User: The target is a bacterial ImmA/IrrE family metallo-endopeptidase.

Target sequence: MDPIRRPPDLLVSAKQFLAWDRFPDLAIQLIRLDRPVGYFFPQGNAHPTVLLFYTDDRVREALFLLFHEVGHYLDEDTPAGSADPDLEAEQRAWRTGKELLAEFCEKEGLPLEWLSAYEDFARASLETYREKMR

Starting minibinder: MERRIERLEEELVELIEEFFRTNGRGSREDAEFLAEAFVAVVISFLEDDDDPDFTEAHMRSMLRSIAKKFGVPPEFTDFLIDIAFRALE

In silico complex, binder last:
């Protein structure tokens, strides 16, 4: 197992698009794990940071989570250092992430079907979140 | 290295499970996720010489935030990180 091998090219391109090209204050850390998980850490210790755990066989899901977490970075209604985002904050993050993903897909020549897949993934994620809140 | 990582992950799982049992919160699966995440983040930090945004203070802050979602206090998180550092350096 080689946890330090380069991340997939798709995720590297997305990191460049989001952090280097668009949001120079945003740090993005790509770390290999056995499943995709995203986190956003508001500014308060260093720079605002997205941490994306990814696995090589679920790269598109990791990409969707990356854009979702950048949606949290852009969300002015979520206080820094607060508890987990509520359902409305999650909905806003998915919506904002979709706008950025659409730009990324256009730039990279990725299929428009990926935006539909993103919406399906977001809907499933929101449904799971609603179940936990019950 | 792979063997050492597996032993470290197992040690962290046992420590986290003991914490969960004492505090009545969390599952074995949660402990396994945290152990794997801690090890992956520490390895990434130790092997990433070129990212000035990825400092030890920042790594600790991120792991504290992740662990807090499972009810793990920052002092215990730092203890686990220290174990990982010693095993991986």
């Amino acid at each position: 197992m080689d946890p330090i091998r380069r991340p997939p090219d798709l995720l590297v391109s997305a990191k460049q698009f989001l952090a280097w090209d668009r949001f120079p204050d945003l740090a993005i850390q790509l770390i290999r794990l056995d499943r995709p998980v995203g986190y956003f850490f508001p500014q308060g210790n260093a720079h605002p940071t997205v941490l994306l755990f990814y696995t090589d066989d679920r790269v598109r899901e990791a990409l969707f989570l990356l854009f979702h977490e950048v949606g949290h970075y852009l969300d002015e209604d979520t206080p820094a250092g607060s508890a987990d985002p509520d359902l409305e904050a999650e909905q806003r993050a998915w919506r904002t992430g979709k706008e950025l993903l659409a730009e990324f897909c256009e730039k990279e020549g990725l299929p428009l079907e990926w935006l539909s897949a993103y919406e399906d993934f977001a809907r499933a994620s929101l449904e799971t979140y609603r179940e936990k809140m019950r | 290295m792979e063997r050492r990582i597996e032993r470290l992950e197992e040690e962290l799982v046992e420590l986290i499970e003991e914490f969960f049992r004492t505090n009545g919160r969390g599952s074995r699966e949660d402990a396994e996720f945290l152990a794997e995440a801690f090890v992956a983040v520490v390895i990434s930090f130790l092997e990433d010489d070129d990212d000035p945004d990825f400092t030890e203070a920042h790594m600790r802050s991120m792991l504290r935030s992740i662990a807090k979602k499972f009810g793990v206090p920052p002092e215990f998180t730092d203890f686990l990180i220290d174990i990982a550092f010693r095993a991986l350096e």

Model: All structures and binding effects described here are computed predictions rather than measurements.

User: The first trial is S65T+T77S. Binder Ser65 packs on target Phe41, and binder Thr77 has no steady contact. What happens?

Model: The pair is expected to enhance affinity and becomes the parent. Thr65 still meets target Phe41, while Ser77 stays off the interface. Threonine's extra methyl may suit the aromatic ring, though neither mutation is tested alone.

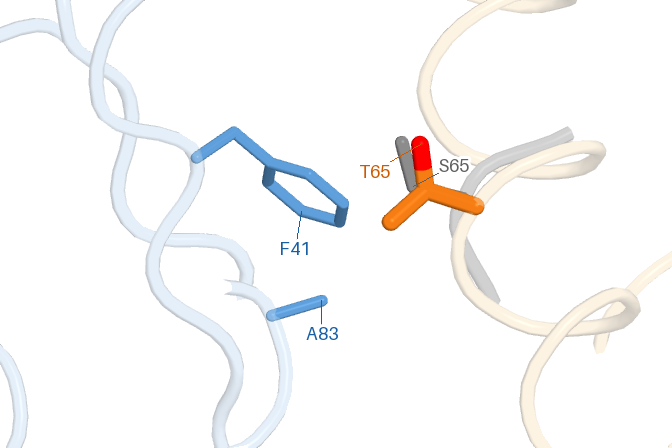
S65T beside target Phe41 and Ala83, with the old side chain gray, the new one orange and target residues blue. Each close-up shows one of several predicted models, with close polar atoms joined by dashes; the discussion ignores those that don't recur across predictions.

User: What about E36K+S44H? Binder Glu36 lies near the like-charged target Asp34, and binder Ser44 packs on target Ile31.

Model: The predicted effect is positive, so both mutations join the parent. Lys36 forms a salt bridge with target Asp34, and His44 keeps the packing while hydrogen-bonding to target Gln29. Binder His58 also gains a hydrogen bond to the backbone of target Asn45. Relieved repulsion and new polar pairing could both contribute.

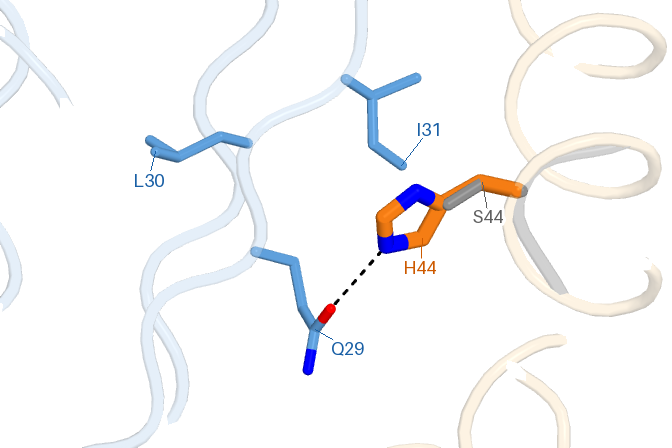
S44H with target Gln29, Leu30 and Ile31.

User: Next is A57H+I66W. Binder Ala57 grazes target Asn45, and binder Ile66 rests against target Tyr39 and Phe41.

Model: This is a far poorer predicted binder, and the parent stays. Both new residues keep the same partners, so the contacts don't explain the drop. Tryptophan may be too bulky beside those two rings, but His57 could share responsibility.

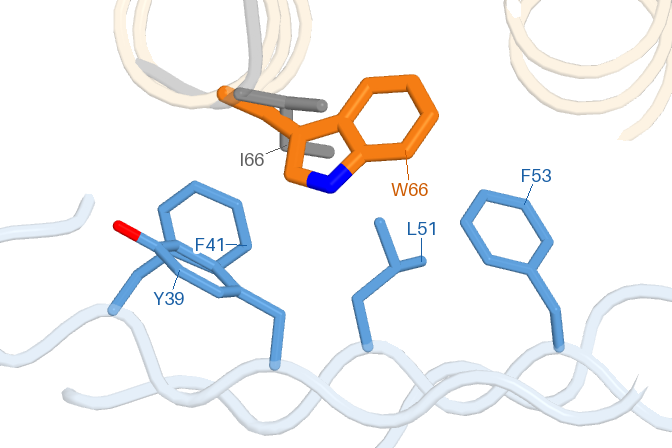
I66W among target Tyr39, Phe41, Leu51 and Phe53.

User: In D53Y+K68N, binder Asp53 starts out packing on target Ala27 and His47, with a hydrogen bond to the latter. Binder Lys68 brushes target Ser82.

Model: Predicted affinity is about the same, so neither is kept. Tyr53 packs on target His47 without the hydrogen bond, Asn68 has no steady partner, and binder His58 loses its backbone bond. Those polar links seem dispensable, or ring packing compensates.

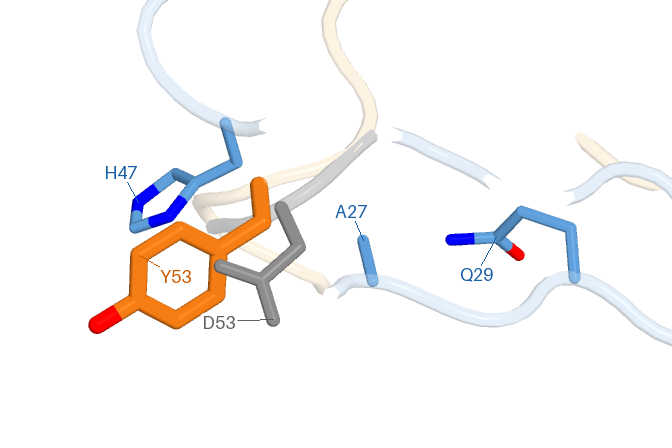
D53Y near target Ala27, Gln29 and His47.

User: How does A37L+F54S fare? Binder Ala37 touches target Phe53, and binder Phe54 touches target Gln29.

Model: It matches the parent in silico and is set aside. Leu37 packs on target Phe53, Ser54 loses contact, and binder Val41 leaves target Ile31. A gain from leucine might offset the lost ring, or both changes may matter little.

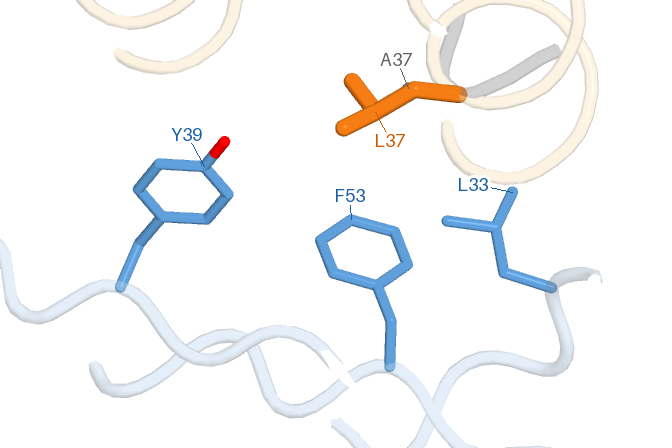
A37L with target Leu33, Tyr39 and Phe53.

User: And A40K+M62E? Binder Ala40 only skims target Ile31, Arg32 and Leu33, while binder Met62 packs on target Phe41 and Thr49.

Model: These are expected to reduce affinity sharply and are dropped. Lys40 lies on target Leu33, Glu62 retains only target Phe41, and binder His44 loses its hydrogen bond. Both charges land against hydrophobic surface, where shedding water is probably costly.

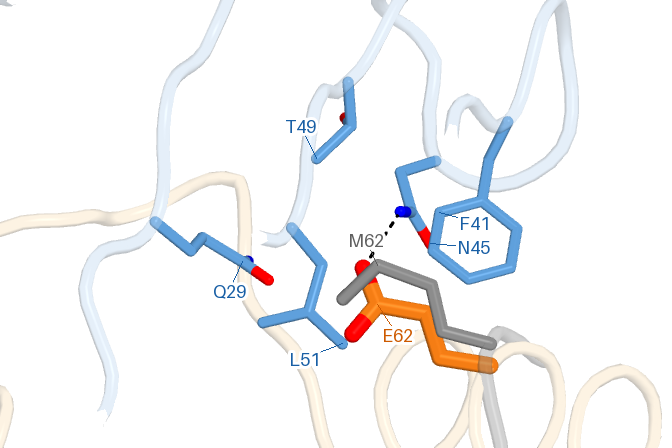
M62E with target Gln29, Phe41, Asn45, Thr49 and Leu51.

User: Then comes E29Q+K68Q. Binder Glu29 and Lys68 make glancing contact with target Arg35 and Ser82, respectively.

Model: The predicted effect is neutral, leaving the parent in place. Binder Gln29 still grazes target Arg35, Gln68 has no steady contact, and binder His58 again loses its backbone bond. Both charges appear too peripheral to matter much.

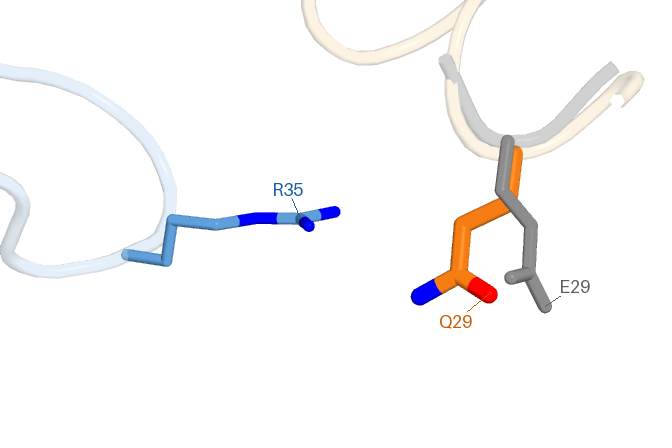
E29Q beside target Arg35.

User: What does D53L+A57L do? Binder Asp53 contacts target Ala27 and His47, and binder Ala57 skims target Asn45.

Model: No real change in affinity is expected, and the parent stands. Leu53 packs on both old partners and Leu57 settles against target Asn45, but the hydrogen bonds from binder position 53 to target His47 and from binder His58 to target Asn45 disappear. Packing may replace polar bonding about evenly here.

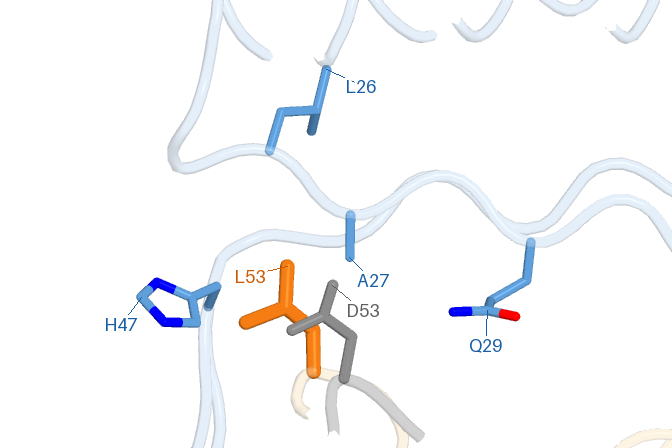
D53L with target Leu26, Ala27, Gln29 and His47.

User: Consider M1S+A37I. Binder Met1 has no steady partner, and binder Ala37 sits against target Phe53.

Model: This design outperforms the parent in silico and replaces it. Ser1 stays free, while Ile37 reaches both target Leu33 and Phe53. Binder Lys36 trades its salt bridge for packing on target Asp34, and binder Phe33 and Val41 lose target Leu33 and Ile31, respectively. Isoleucine's branch plausibly spans this hydrophobic patch better than alanine or leucine, though its effect isn't isolated.

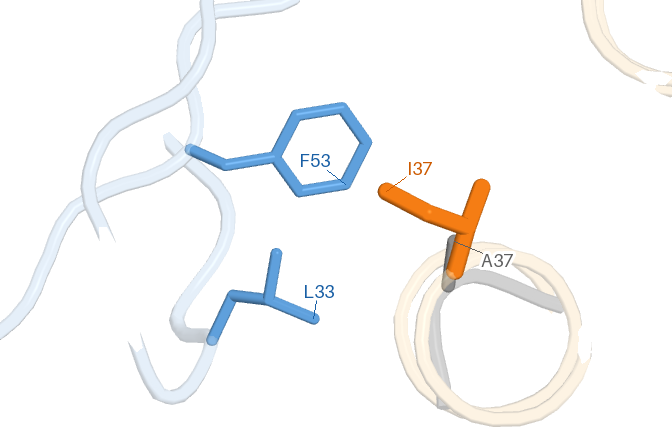
A37I with target Leu33 and Phe53.

User: What about S1G+T65V? Binder Ser1 is off the interface, and binder Thr65 packs on target Phe41.

Model: Predicted binding holds level, so the parent remains. Gly1 brushes target Asp2, Val65 keeps the ring contact, and binder Lys69 picks up target Tyr39. Valine has threonine's shape without its hydroxyl, suggesting that group is unnecessary.

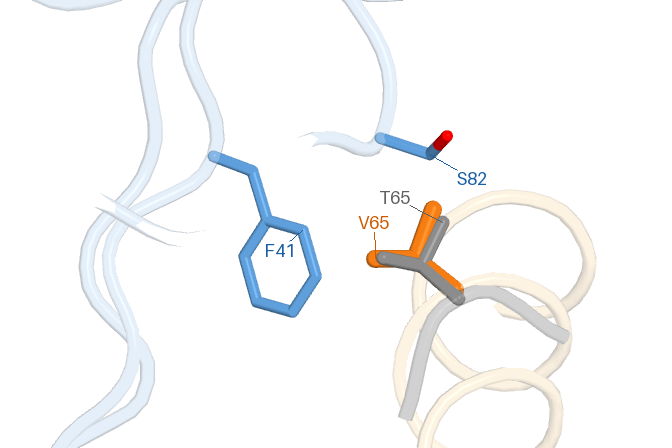
T65V near target Phe41 and Ser82.

User: Next, I66L+K69R. Binder Ile66 packs on target Tyr39 and Phe41, and binder Lys69 forms a salt bridge with target Asp84.

Model: It is an equivalent predicted binder and isn't adopted. Leu66 holds both rings, while Arg69 exchanges the salt bridge for packing on target Tyr39. Position 66 seems to accept another aliphatic side chain of the same size.

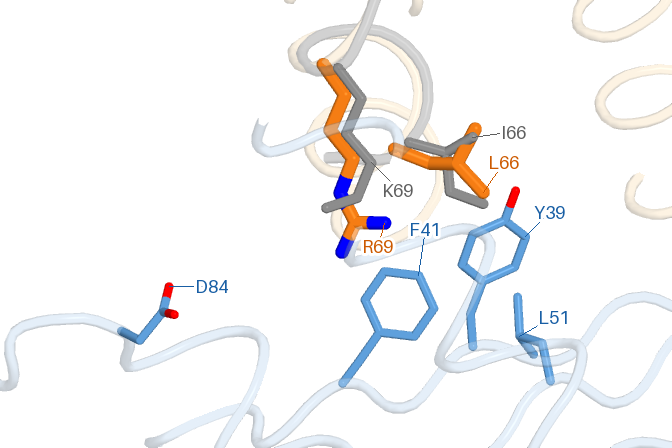
I66L+K69R with target Tyr39, Phe41, Leu51 and Asp84.

User: How about H44L+K68E? Binder His44 hydrogen-bonds to target Gln29 and packs on target Ile31, and binder Lys68 grazes target Ser82.

Model: The predicted effect is negative, and both are discarded. Leu44 packs on target Ile4, Gln29 and Ile31 but cannot make the hydrogen bond, and Glu68 has no steady contact. Binder Ala40, Ile43 and Glu47 gain contacts with target Pro3 or Ile4, while binder Phe54 leaves target Gln29. The added packing apparently cannot replace the polar bond, although the new negative charge may also hurt.

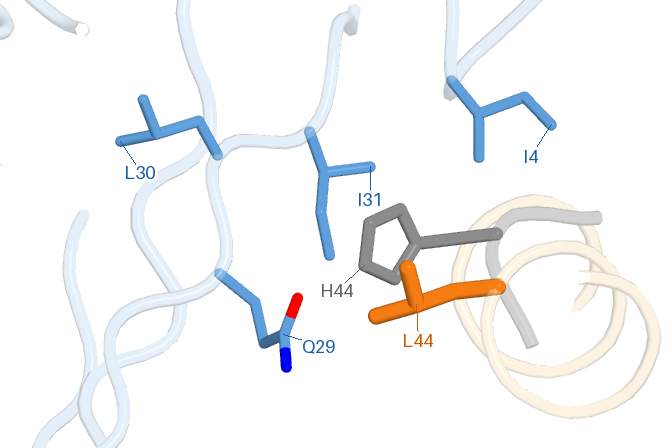
H44L with target Ile4, Gln29, Leu30 and Ile31.

User: For A40V+M62I, binder Ala40 lightly touches target Ile31, Arg32, Leu33 and Phe53. Binder Met62 now packs on target Phe41, Thr49 and Leu51.

Model: The variant underperforms in silico and is not kept. Val40 packs on target Ile31, Leu33 and Phe53, and binder Lys36 and His58 gain polar bonds, but Ile62 retains only target Phe41. As with glutamate, methionine's reach seems to be missed. Enlarging position 40 could also crowd the interface.

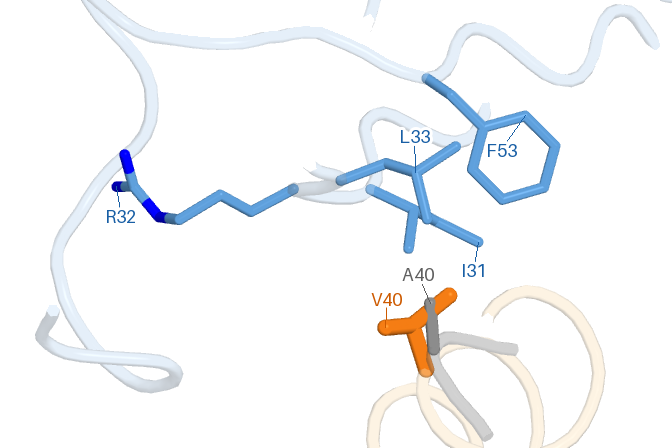
A40V among target Ile31, Arg32, Leu33 and Phe53.

User: What follows from K36R+A57V? Binder Lys36 packs on target Asp34, and binder Ala57 skims target Asn45.

Model: Affinity is expected to stay much the same, so the parent does too. Arg36 forms a salt bridge with target Asp34 but also approaches target Arg35, so attraction and repulsion may cancel. Val57 remains marginal.

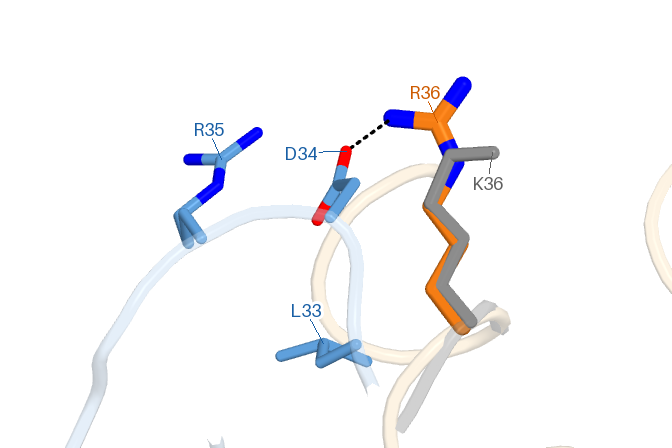
K36R with target Leu33, Asp34 and Arg35.

User: And E47G+D51Y? Binder Glu47 has no steady contact, and binder Asp51 just brushes target Gln29.

Model: The pair ties with the parent in silico and is passed over. Gly47 is likewise unengaged, and Tyr51 only grazes target Gln29. Both probably sit too far out to matter.

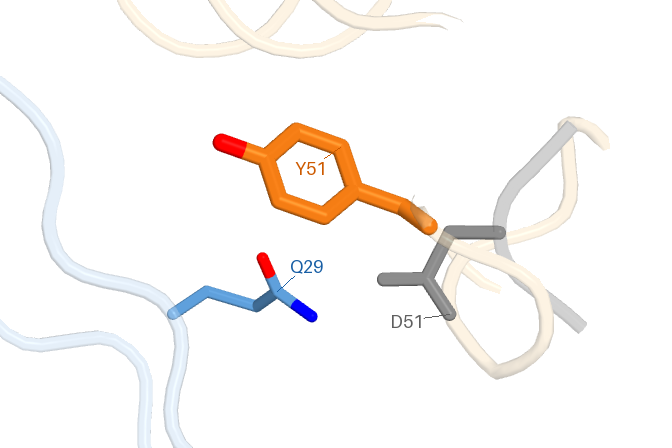
D51Y beside target Gln29.

User: In I43E+A57K, binder Ile43 starts without a steady partner, and binder Ala57 grazes target Asn45. What is the result?

Model: The predicted effect is negligible, and the parent is retained. Neither new residue holds a target contact, and binder Asp53 gains target Ala27 while losing its hydrogen bond. These charges can presumably stay in water.

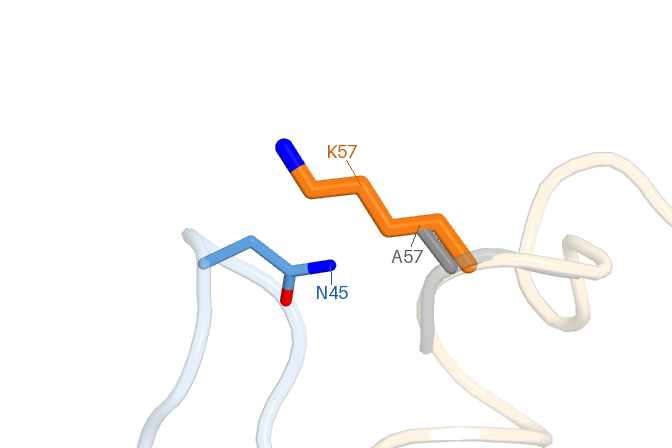
A57K near target Asn45.

User: What about K36N+T65L? Binder Lys36 rests on target Asp34, and binder Thr65 on target Phe41.

Model: Predicted affinity hardly moves, so neither carries forward. Asn36 only skims target Leu33 and Asp34, Leu65 keeps the ring contact, and binder Lys69 gains target Tyr39. This hints that avoiding a negative charge at 36 matters more than supplying a positive one.

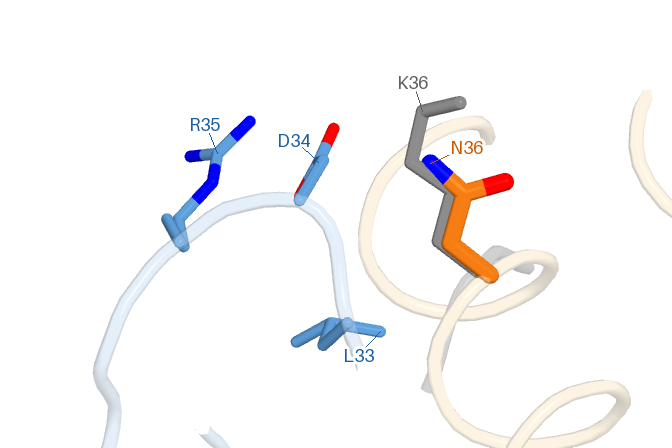
K36N with target Leu33, Asp34 and Arg35.

User: Take H44M+A57H. Binder His44 bonds to target Gln29 and packs on target Ile31, while binder Ala57 brushes target Asn45.

Model: This is a poorer predicted binder, so the parent stays. Met44 packs on both partners without the hydrogen bond, and the surrounding contacts shift as they do with Leu44. That again points to histidine's polar bond. However, His57, still only grazing target Asn45, appears in two weaker designs and cannot be cleared.

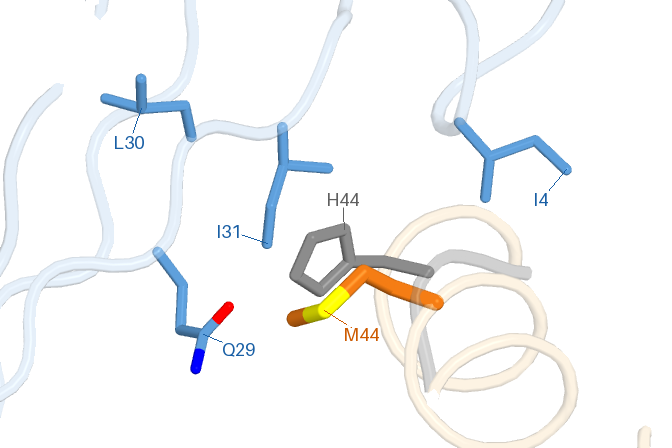
H44M with target Ile4, Gln29, Leu30 and Ile31.

User: Which design is best overall, and what does this target want?

Model: The best carries M1S+E36K+A37I+S44H+S65T+T77S. It is a far better predicted binder than the start, with a confidently modelled interface.

Final sequence: SERRIERLEEELVELIEEFFRTNGRGSREDAEFLAKIFVAVVIHFLEDDDDPDFTEAHMRSMLRTIAKKFGVPPEFSDFLIDIAFRALE

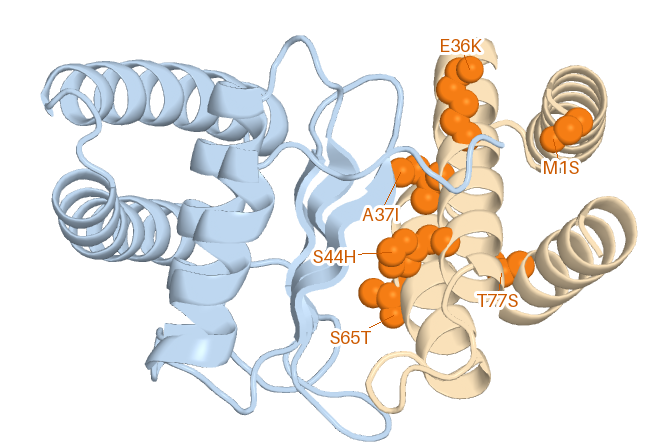
The final complex, with the target pale blue, the binder pale orange and side chains that differ from the start as orange spheres.

The predictions favor hydrophobic coverage of the target's strands by two binder helices. On the binder's second helix, Ile37 spans target Leu33 and Phe53, supported by binder Phe33 and Val41. On the third, Met62 reaches target Phe41, Thr49 and Leu51, while isoleucine or leucine at 66 meets target Tyr39 and Phe41. Threonine, valine or leucine serves at 65.

Among polar positions, they favor binder His44, hydrogen-bonded to target Gln29, and a positive or neutral polar residue at 36, facing target Asp34. The bonds from binder Asp53 to target His47 and binder Lys69 to target Asp84 look replaceable.

With the caveat that every mutation is tested in a pair, the predictions disfavor glutamate at binder position 36, nonpolar replacements for His44, larger residues at 40, charge or branching at 62, tryptophan at 66, and possibly histidine at 57.